Mutations in a minibinder against a GIY-YIG domain protein

The target is a GIY-YIG domain-containing protein from the Patescibacteria group, and the sequence used here may be one domain of it. The site is a stretch of strand with the helices and loops around it, and the binder is a helical protein of 73 residues. All structures are computer models, and every effect on binding is predicted from them rather than measured.

Target sequence: MHYVYVLKSLKDNGLYIGKTNNIERRLEEHNSGHTPSLKGRRPLVLLEKIECKDEKEAIKFELEYKKGYKREEIKRKYGLI

Starting binder: NASERREVEETLEELRRAVREGRISPQDLRLIRINVKNLSRKFVREVLRYYIKKYRKDPDVRRLLRRALRIAQ

Computed backbone of the complex, before any changes:
Amino acid sequence: MHYVYVLKSLKDNGLYIGKTNNIERRLEEHNSGHTPSLKGRRPLVLLEKIECKDEKEAIKFELEYKKGYKREEIKRKYGLI
Amino acid sequence: NASERREVEETLEELRRAVREGRISPQDLRLIRINVKNLSRKFVREVLRYYIKKYRKDPDVRRLLRRALRIAQ
Repeated sequence: MHYVYVLKSLKDNGLYIGKTNNIERRLEEHNSGHTPSLKGRRPLVLLEKIECKDEKEAIKFELEYKKGYKREEIKRKYGLI
Repeated sequence: NASERREVEETLEELRRAVREGRISPQDLRLIRINVKNLSRKFVREVLRYYIKKYRKDPDVRRLLRRALRIAQ
């Protein structure tokens, strides 16, 4: 099972988008400081997860969710702006 | 069990009332609920501890969040 996930940094209020087959393990890696680009942005919390049928679909959603207009849409959806 | 289920329902209702009273933001409650629904108890506790600190100056909101933290264990 593949997931695209959207996180919020509680430190900077910014978003992070990724894909994984194990959300709990991935978030543990991020929040334990084992993801260098995110180490200074901890803690990271889940805003959304999207279940994908395969990796091709996950890549498609990840690319879409990394676009600027999509990031603003998500921020409005969850009241961050 | 029935006691825990009742306690969860009471906590949710009090949190919704606090939102209606403007004492906790609806966005913060939504974020708490999303993480409670989707993540392990370990991460839910981290989220709740963050909001307990954020709302530390409102004893009633803090008490409700601490109750939610206990239920999430």

At the start, the binder's second helix lies along target strand residues Leu46, Leu47 and Lys49 and reaches target Lys77 and Gly79. The following loop and third helix meet a target helix at Leu27, Glu28 and Asn31, along with target Val45 and Leu10. Each mutant is made from the reference, the best binder so far, and compared with it.

Mutant 1. Glutamine in place of Asn38, in the second helix, is predicted to be harmless but no help. Asn38 rests against target Leu46 and Lys49, and glutamine offers the same amide on a longer side chain. The mutant cannot be placed reliably on the target, so contacts do not explain the tie. The reference is unchanged.

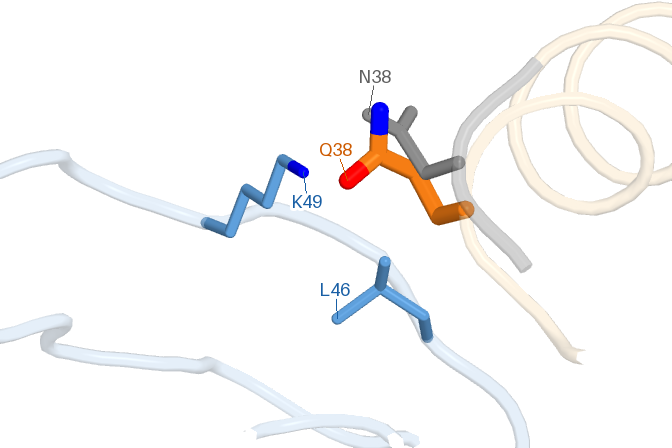
Glutamine (orange) in place of Asn38 (gray), overlaid on the earlier design's pose, with target Leu46 and Lys49 in blue. The close-ups each come from a single predicted structure, whose polar contacts are dashed; only those that persist from model to model count as bonds in the text.

Mutant 2. Tyrosine in place of Leu31, glutamate in place of Asn35 and valine in place of Leu39 are together predicted to weaken binding. In the reference's second helix, Leu31 touches target Leu47 and Asn35 hydrogen-bonds to the backbone of target Leu46, while Leu39 in the loop meets target Leu27 and Leu46. The mutant's position is uncertain. A bulky ring or a negative charge may suit this nonpolar strand surface poorly, but this mutant cannot separate the causes. It is set aside.

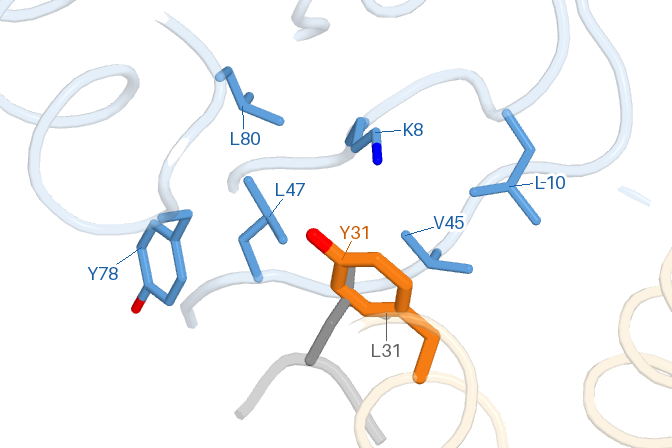
Tyrosine in place of Leu31, with nearby target residues including Val45, Leu47 and Tyr78.

Mutant 3. With leucine in place of Phe43, in the third helix, predicted binding is about the same. Leucine touches target Leu27, Glu28 and Asn31 as the ring does, and binder Asn35 adds a contact with target Val45. A sizeable hydrophobic side chain seems to be enough here, aromatic or not. The reference keeps Phe43.

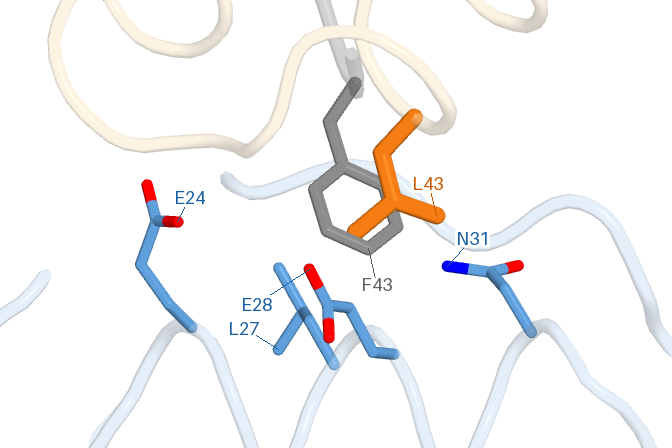
Leucine in place of Phe43, beside target Glu24, Leu27, Glu28 and Asn31.

Mutant 4. Valine in place of Leu39, now alone, is predicted to strengthen binding. The smaller loop residue still reaches target Leu27 and Leu46. Around it, binder Ser40 gains a hydrogen bond to target Glu28 and binder Phe43 meets target Leu44 and Val45, although binder Asn38 leaves target Leu46. A shorter side chain may let the loop and third helix settle closer. The result also points to the other mutations as the likely trouble in mutant 2. This becomes the reference.

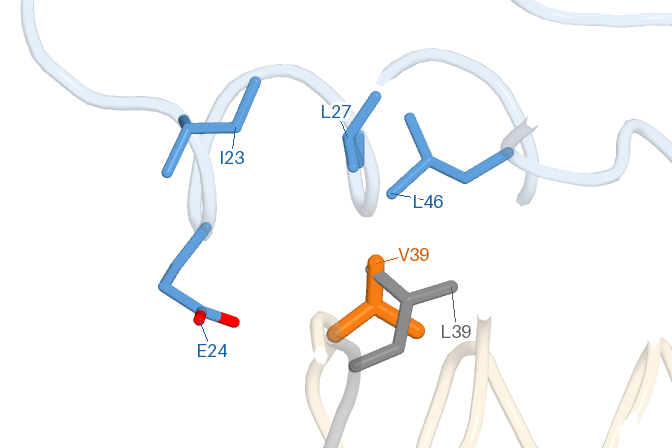
Valine in place of Leu39, with target Ile23, Glu24, Leu27 and Leu46.

Mutant 5. A design with methionine in place of Ala2, glutamine in place of Asn35 and isoleucine in place of Val36 is expected to be a much weaker binder. Ala2 in the first helix and Val36 in the second have no lasting contact with the target, whereas Asn35 bonds to the backbone of target Leu46. No dependable model of the new complex emerges, so the loss cannot be traced to a contact or a single mutation. None is carried forward.

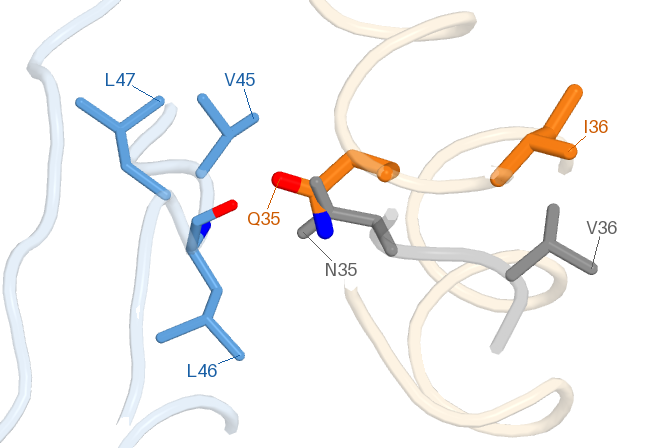
Glutamine in place of Asn35 and isoleucine in place of Val36, near target Val45, Leu46 and Leu47.

Mutant 6. Leucine in place of Gln27, tyrosine in place of Arg30 and histidine in place of Tyr50 are, as a set, strongly favored by the calculation. In the second helix, Arg30 touches target Tyr78 and bonds to the backbone of target Lys77. Tyrosine keeps the Tyr78 contact but bonds to the backbone of target Leu47 and also lies against that residue. Binder Leu27 retains glutamine's contact with target Tyr78 and drops Gly79, while His50 in the third helix retains target Leu10 and drops Pro43. Elsewhere, binder Asn38 regains target Leu46 as Val39 loses it, binder Ser40 trades its bond to target Glu28 for contact with Glu24, and binder Phe43 shifts from target Leu27 to Pro43. A tyrosine bridging the target's strand and helix is a plausible source of the gain, but no mutant isolates it. All three mutations enter the reference.

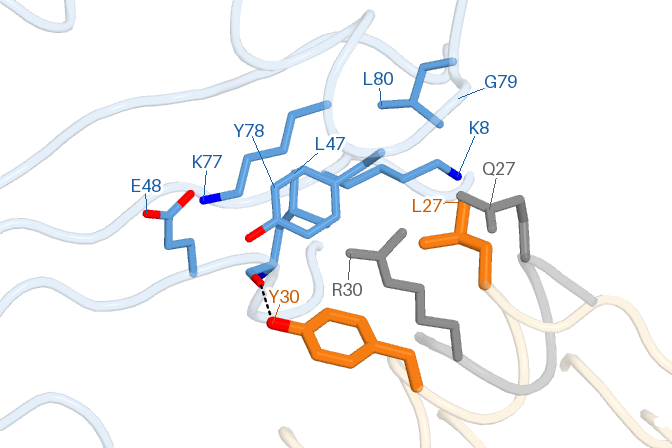
Tyrosine in place of Arg30 and leucine in place of Gln27, with target residues including Leu47, Lys77, Tyr78 and Gly79.

Mutant 7. Lysine in place of Ile34, in the second helix, is predicted to be neutral. It preserves the contact with target Leu46 and adds Leu47, probably because its long carbon chain can stand in for isoleucine. Binder Leu27 reaches target Leu80 and binder Glu46 reaches target Pro43, but binder Asn38 loses target Leu46 and Lys49, including its hydrogen bond to the latter. The gains and losses may cancel, and Ile34 stays.

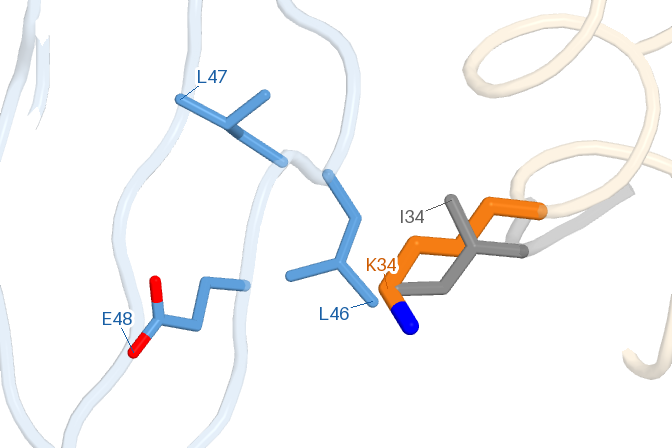
Lysine in place of Ile34, alongside target Leu46, Leu47 and Glu48.

Mutant 8. Phenylalanine in place of Leu31, also in the second helix, is predicted to be very harmful. Leucine sits against target Val45 and Leu47, and with phenylalanine the binder has no well-defined position. Both side chains are hydrophobic, so the likely problem is shape, with a broad, rigid ring failing to fit where leucine does. Leu31 is retained.

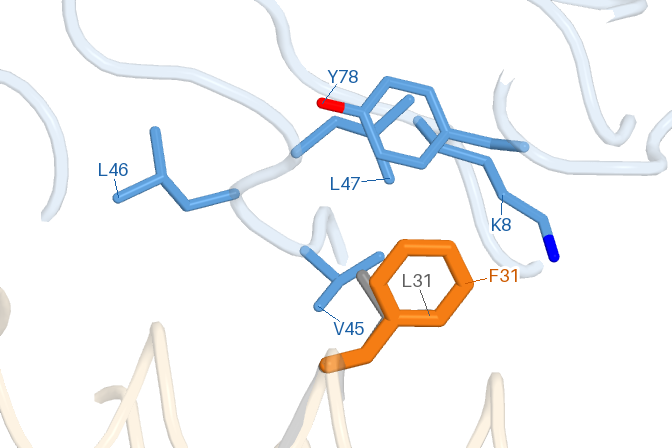
Phenylalanine in place of Leu31, with target Lys8, Val45, Leu46, Leu47 and Tyr78.

Mutant 9. With glutamine in place of Asn35 as its only mutation, this design is expected to be a stronger binder. Both amides touch target Val45 and Leu46 and hydrogen-bond to the Leu46 backbone, so the contacts do not explain the gain. The extra length may allow a more relaxed bond geometry. The loss in mutant 5 therefore probably reflects the accompanying mutations or the earlier background. Gln35 joins the reference.

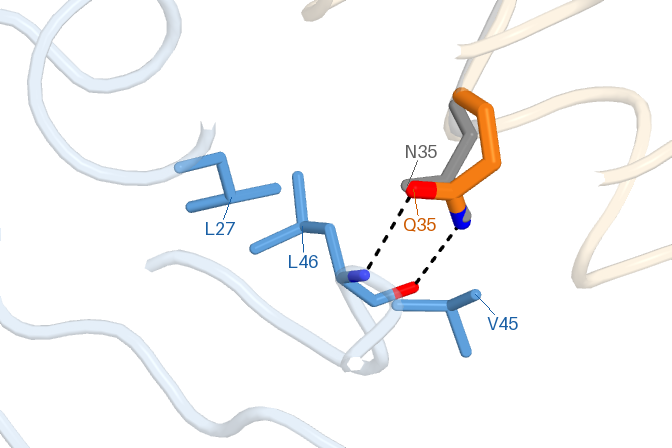
Glutamine in place of Asn35, facing target Leu27, Val45 and Leu46.

Mutant 10. Arginine in place of Glu7, lysine in place of Ile34 and threonine in place of Phe43 are together predicted to weaken binding greatly. Position 7, in the first helix, has no persistent target contact in either form, and Lys34 still meets target Leu46. Phe43 covers target Asn31, Pro43 and Val45, whereas threonine only grazes Glu28 and Asn31. Binder Val47 picks up target Val45, but binder Tyr30 no longer lies against target Leu47. Since lysine alone is neutral in mutant 7, the small, polar threonine is the leading suspect, though it is not tested alone. The reference stands.

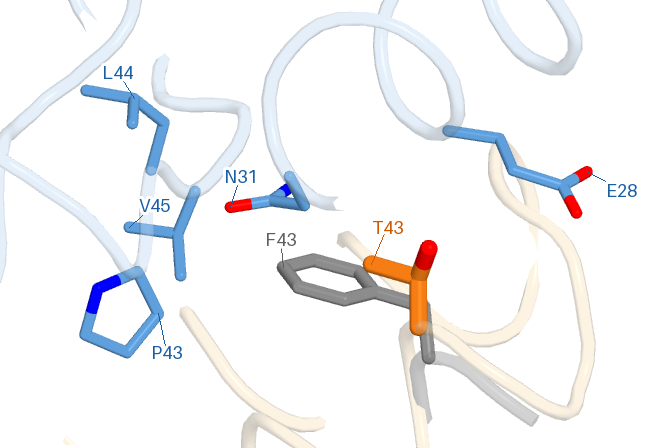
Threonine in place of Phe43, with target Glu28, Asn31, Pro43, Leu44 and Val45.

Mutant 11. Isoleucine in place of Val39 is disfavored by the calculation. Either loop residue touches target Leu27, and binder Ser40 even gains a backbone hydrogen bond with target Glu24, so the contacts show no obvious defect. Both leucine and isoleucine fare worse than valine here, which suggests that there is little room for another carbon. Val39 stays.

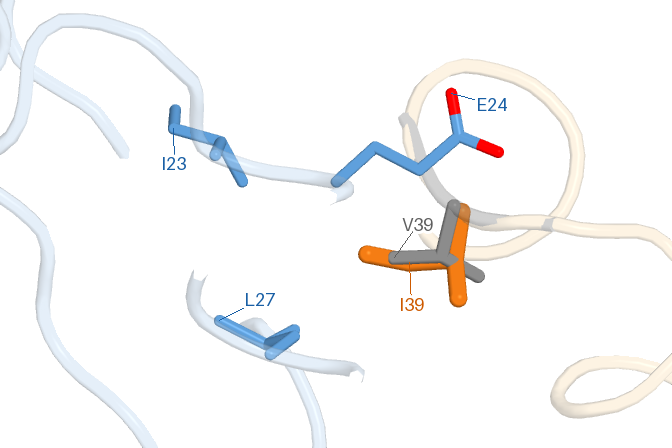
Isoleucine in place of Val39, next to target Ile23, Glu24 and Leu27.

Mutant 12. Putting leucine in place of Gln35 is predicted to weaken binding sharply. The binder sits differently on the target, with leucine touching target Asn31 instead of Val45 and Leu46. A hydrocarbon side chain cannot make glutamine's hydrogen bond to the Leu46 backbone, and that bond may be what aligns the second helix with the strand. The mutation is dropped.

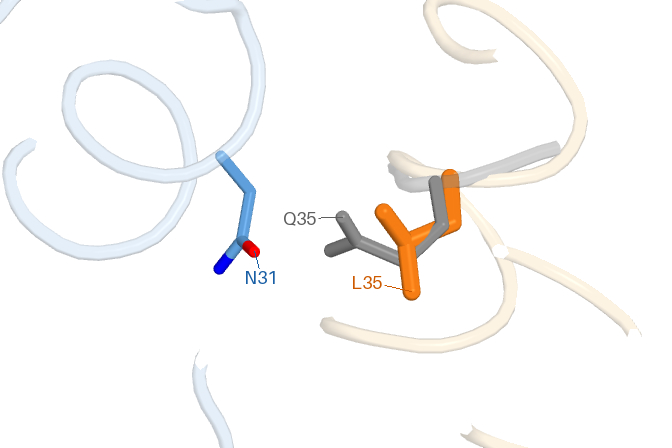
Leucine in place of Gln35, near target Asn31, with the old binder overlaid on the new pose.

Mutant 13. Aspartate in place of Tyr30, asparagine in place of Ser40 and methionine in place of Phe43 give what is expected to be a far weaker binder. The short, charged aspartate loses tyrosine's contacts with target Leu47 and Tyr78, along with the backbone hydrogen bond. In the loop, Ser40 brushes target Glu24, and asparagine brushes Glu24 and Glu28. Methionine holds target Asn31 but loses Pro43 and Val45, the latter now met by binder Val47. Losing both aromatic surfaces probably matters, but the share of each mutation is unknown. The reference remains as it is.

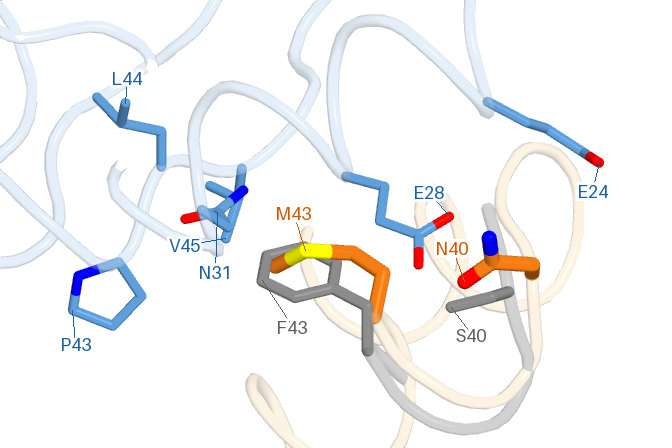
Methionine in place of Phe43 and asparagine in place of Ser40, with target residues including Glu24, Glu28, Asn31, Pro43 and Val45.

Mutant 14. Arginine in place of Gln35 is strongly disfavored by the calculation. Glutamine lies against target Val45 and Leu46 and bonds to the backbone there, while the mutant finds no reliable placement. Arginine can donate hydrogen bonds, but it is probably too long, and its charge too costly to bury among these nonpolar residues. Gln35 is kept.

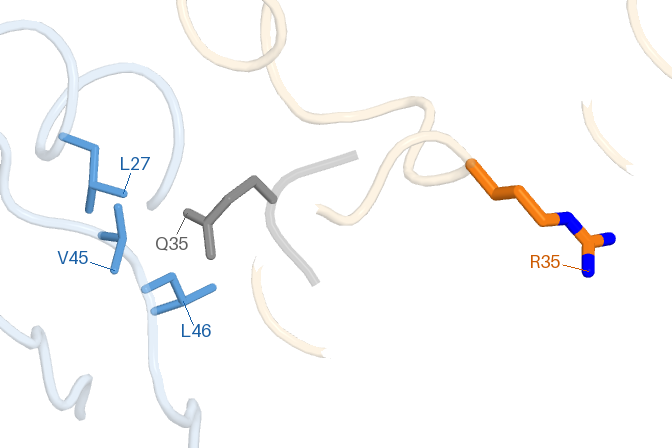
Arginine in place of Gln35, overlaid on the earlier design's pose, with target Leu27, Val45 and Leu46.

Mutant 15. The combination of lysine in place of Tyr30, glutamate in place of Leu31 and arginine in place of Gln35 is predicted to be very harmful. The original second-helix residues together cover target Val45, Leu46, Leu47 and Tyr78, and the new contacts are too uncertain to describe. Charges are likely a poor match for that surface, but arginine alone already causes a large predicted loss, so little can be said of the other two. None is adopted.

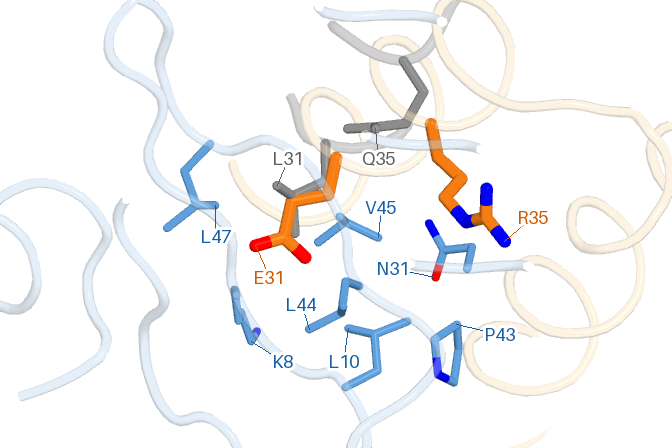
Glutamate in place of Leu31 and arginine in place of Gln35, with target residues including Lys8, Asn31, Val45 and Leu47.

Mutant 16. With histidine in place of Ser40, in the loop, the design is expected to be a much weaker binder. Serine only skims target Glu24, whereas histidine rests against it and adds a backbone hydrogen bond. These contacts do not account for the loss, though the larger side chain may disturb the loop's shape or its fit against the target helix. Ser40 stays.

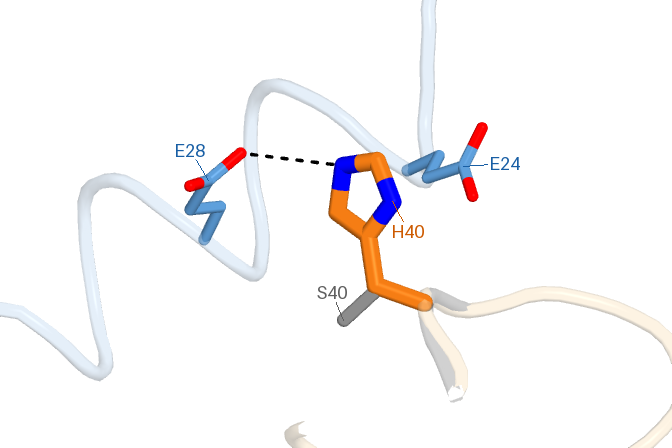
Histidine in place of Ser40, beside target Glu24 and Glu28.

The best design overall is mutant 9, which carries Leu27, Tyr30, Gln35, Val39 and His50 as its differences from the start. It is expected to be a far stronger binder than the starting design, and its interface is modelled with confidence.

Final binder: NASERREVEETLEELRRAVREGRISPLDLYLIRIQVKNVSRKFVREVLRHYIKKYRKDPDVRRLLRRALRIAQ

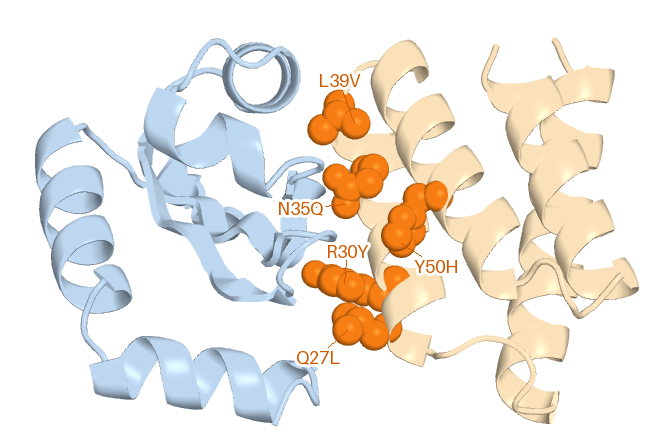
The final complex, with the target in pale blue, the binder in pale orange and the side chains that differ from the start as orange spheres.

For this target, the predictions favor a helix that covers the nonpolar strand residues Val45, Leu46 and Leu47 while hydrogen-bonding to their backbone. On the binder, that means a neutral amide at position 35, preferably glutamine, and leucine at 31. Tyrosine at 30 links target Leu47 and Tyr78, and is favored as part of a set with leucine at 27, against target Tyr78, and histidine at 50, against target Leu10. Binder positions 34 and 38 are more forgiving, accepting lysine and glutamine respectively.

In the binder's loop, the predictions favor small side chains, with valine at 39 against target Leu27 and serine at 40. Binder position 43 appears to need a sizeable hydrophobic group near target Asn31, either phenylalanine or, in the starting background at least, leucine. The substitutions to avoid are leucine or arginine at 35, an aromatic ring at 31 and extra bulk at 39 or 40, even when that bulk adds contacts to the model.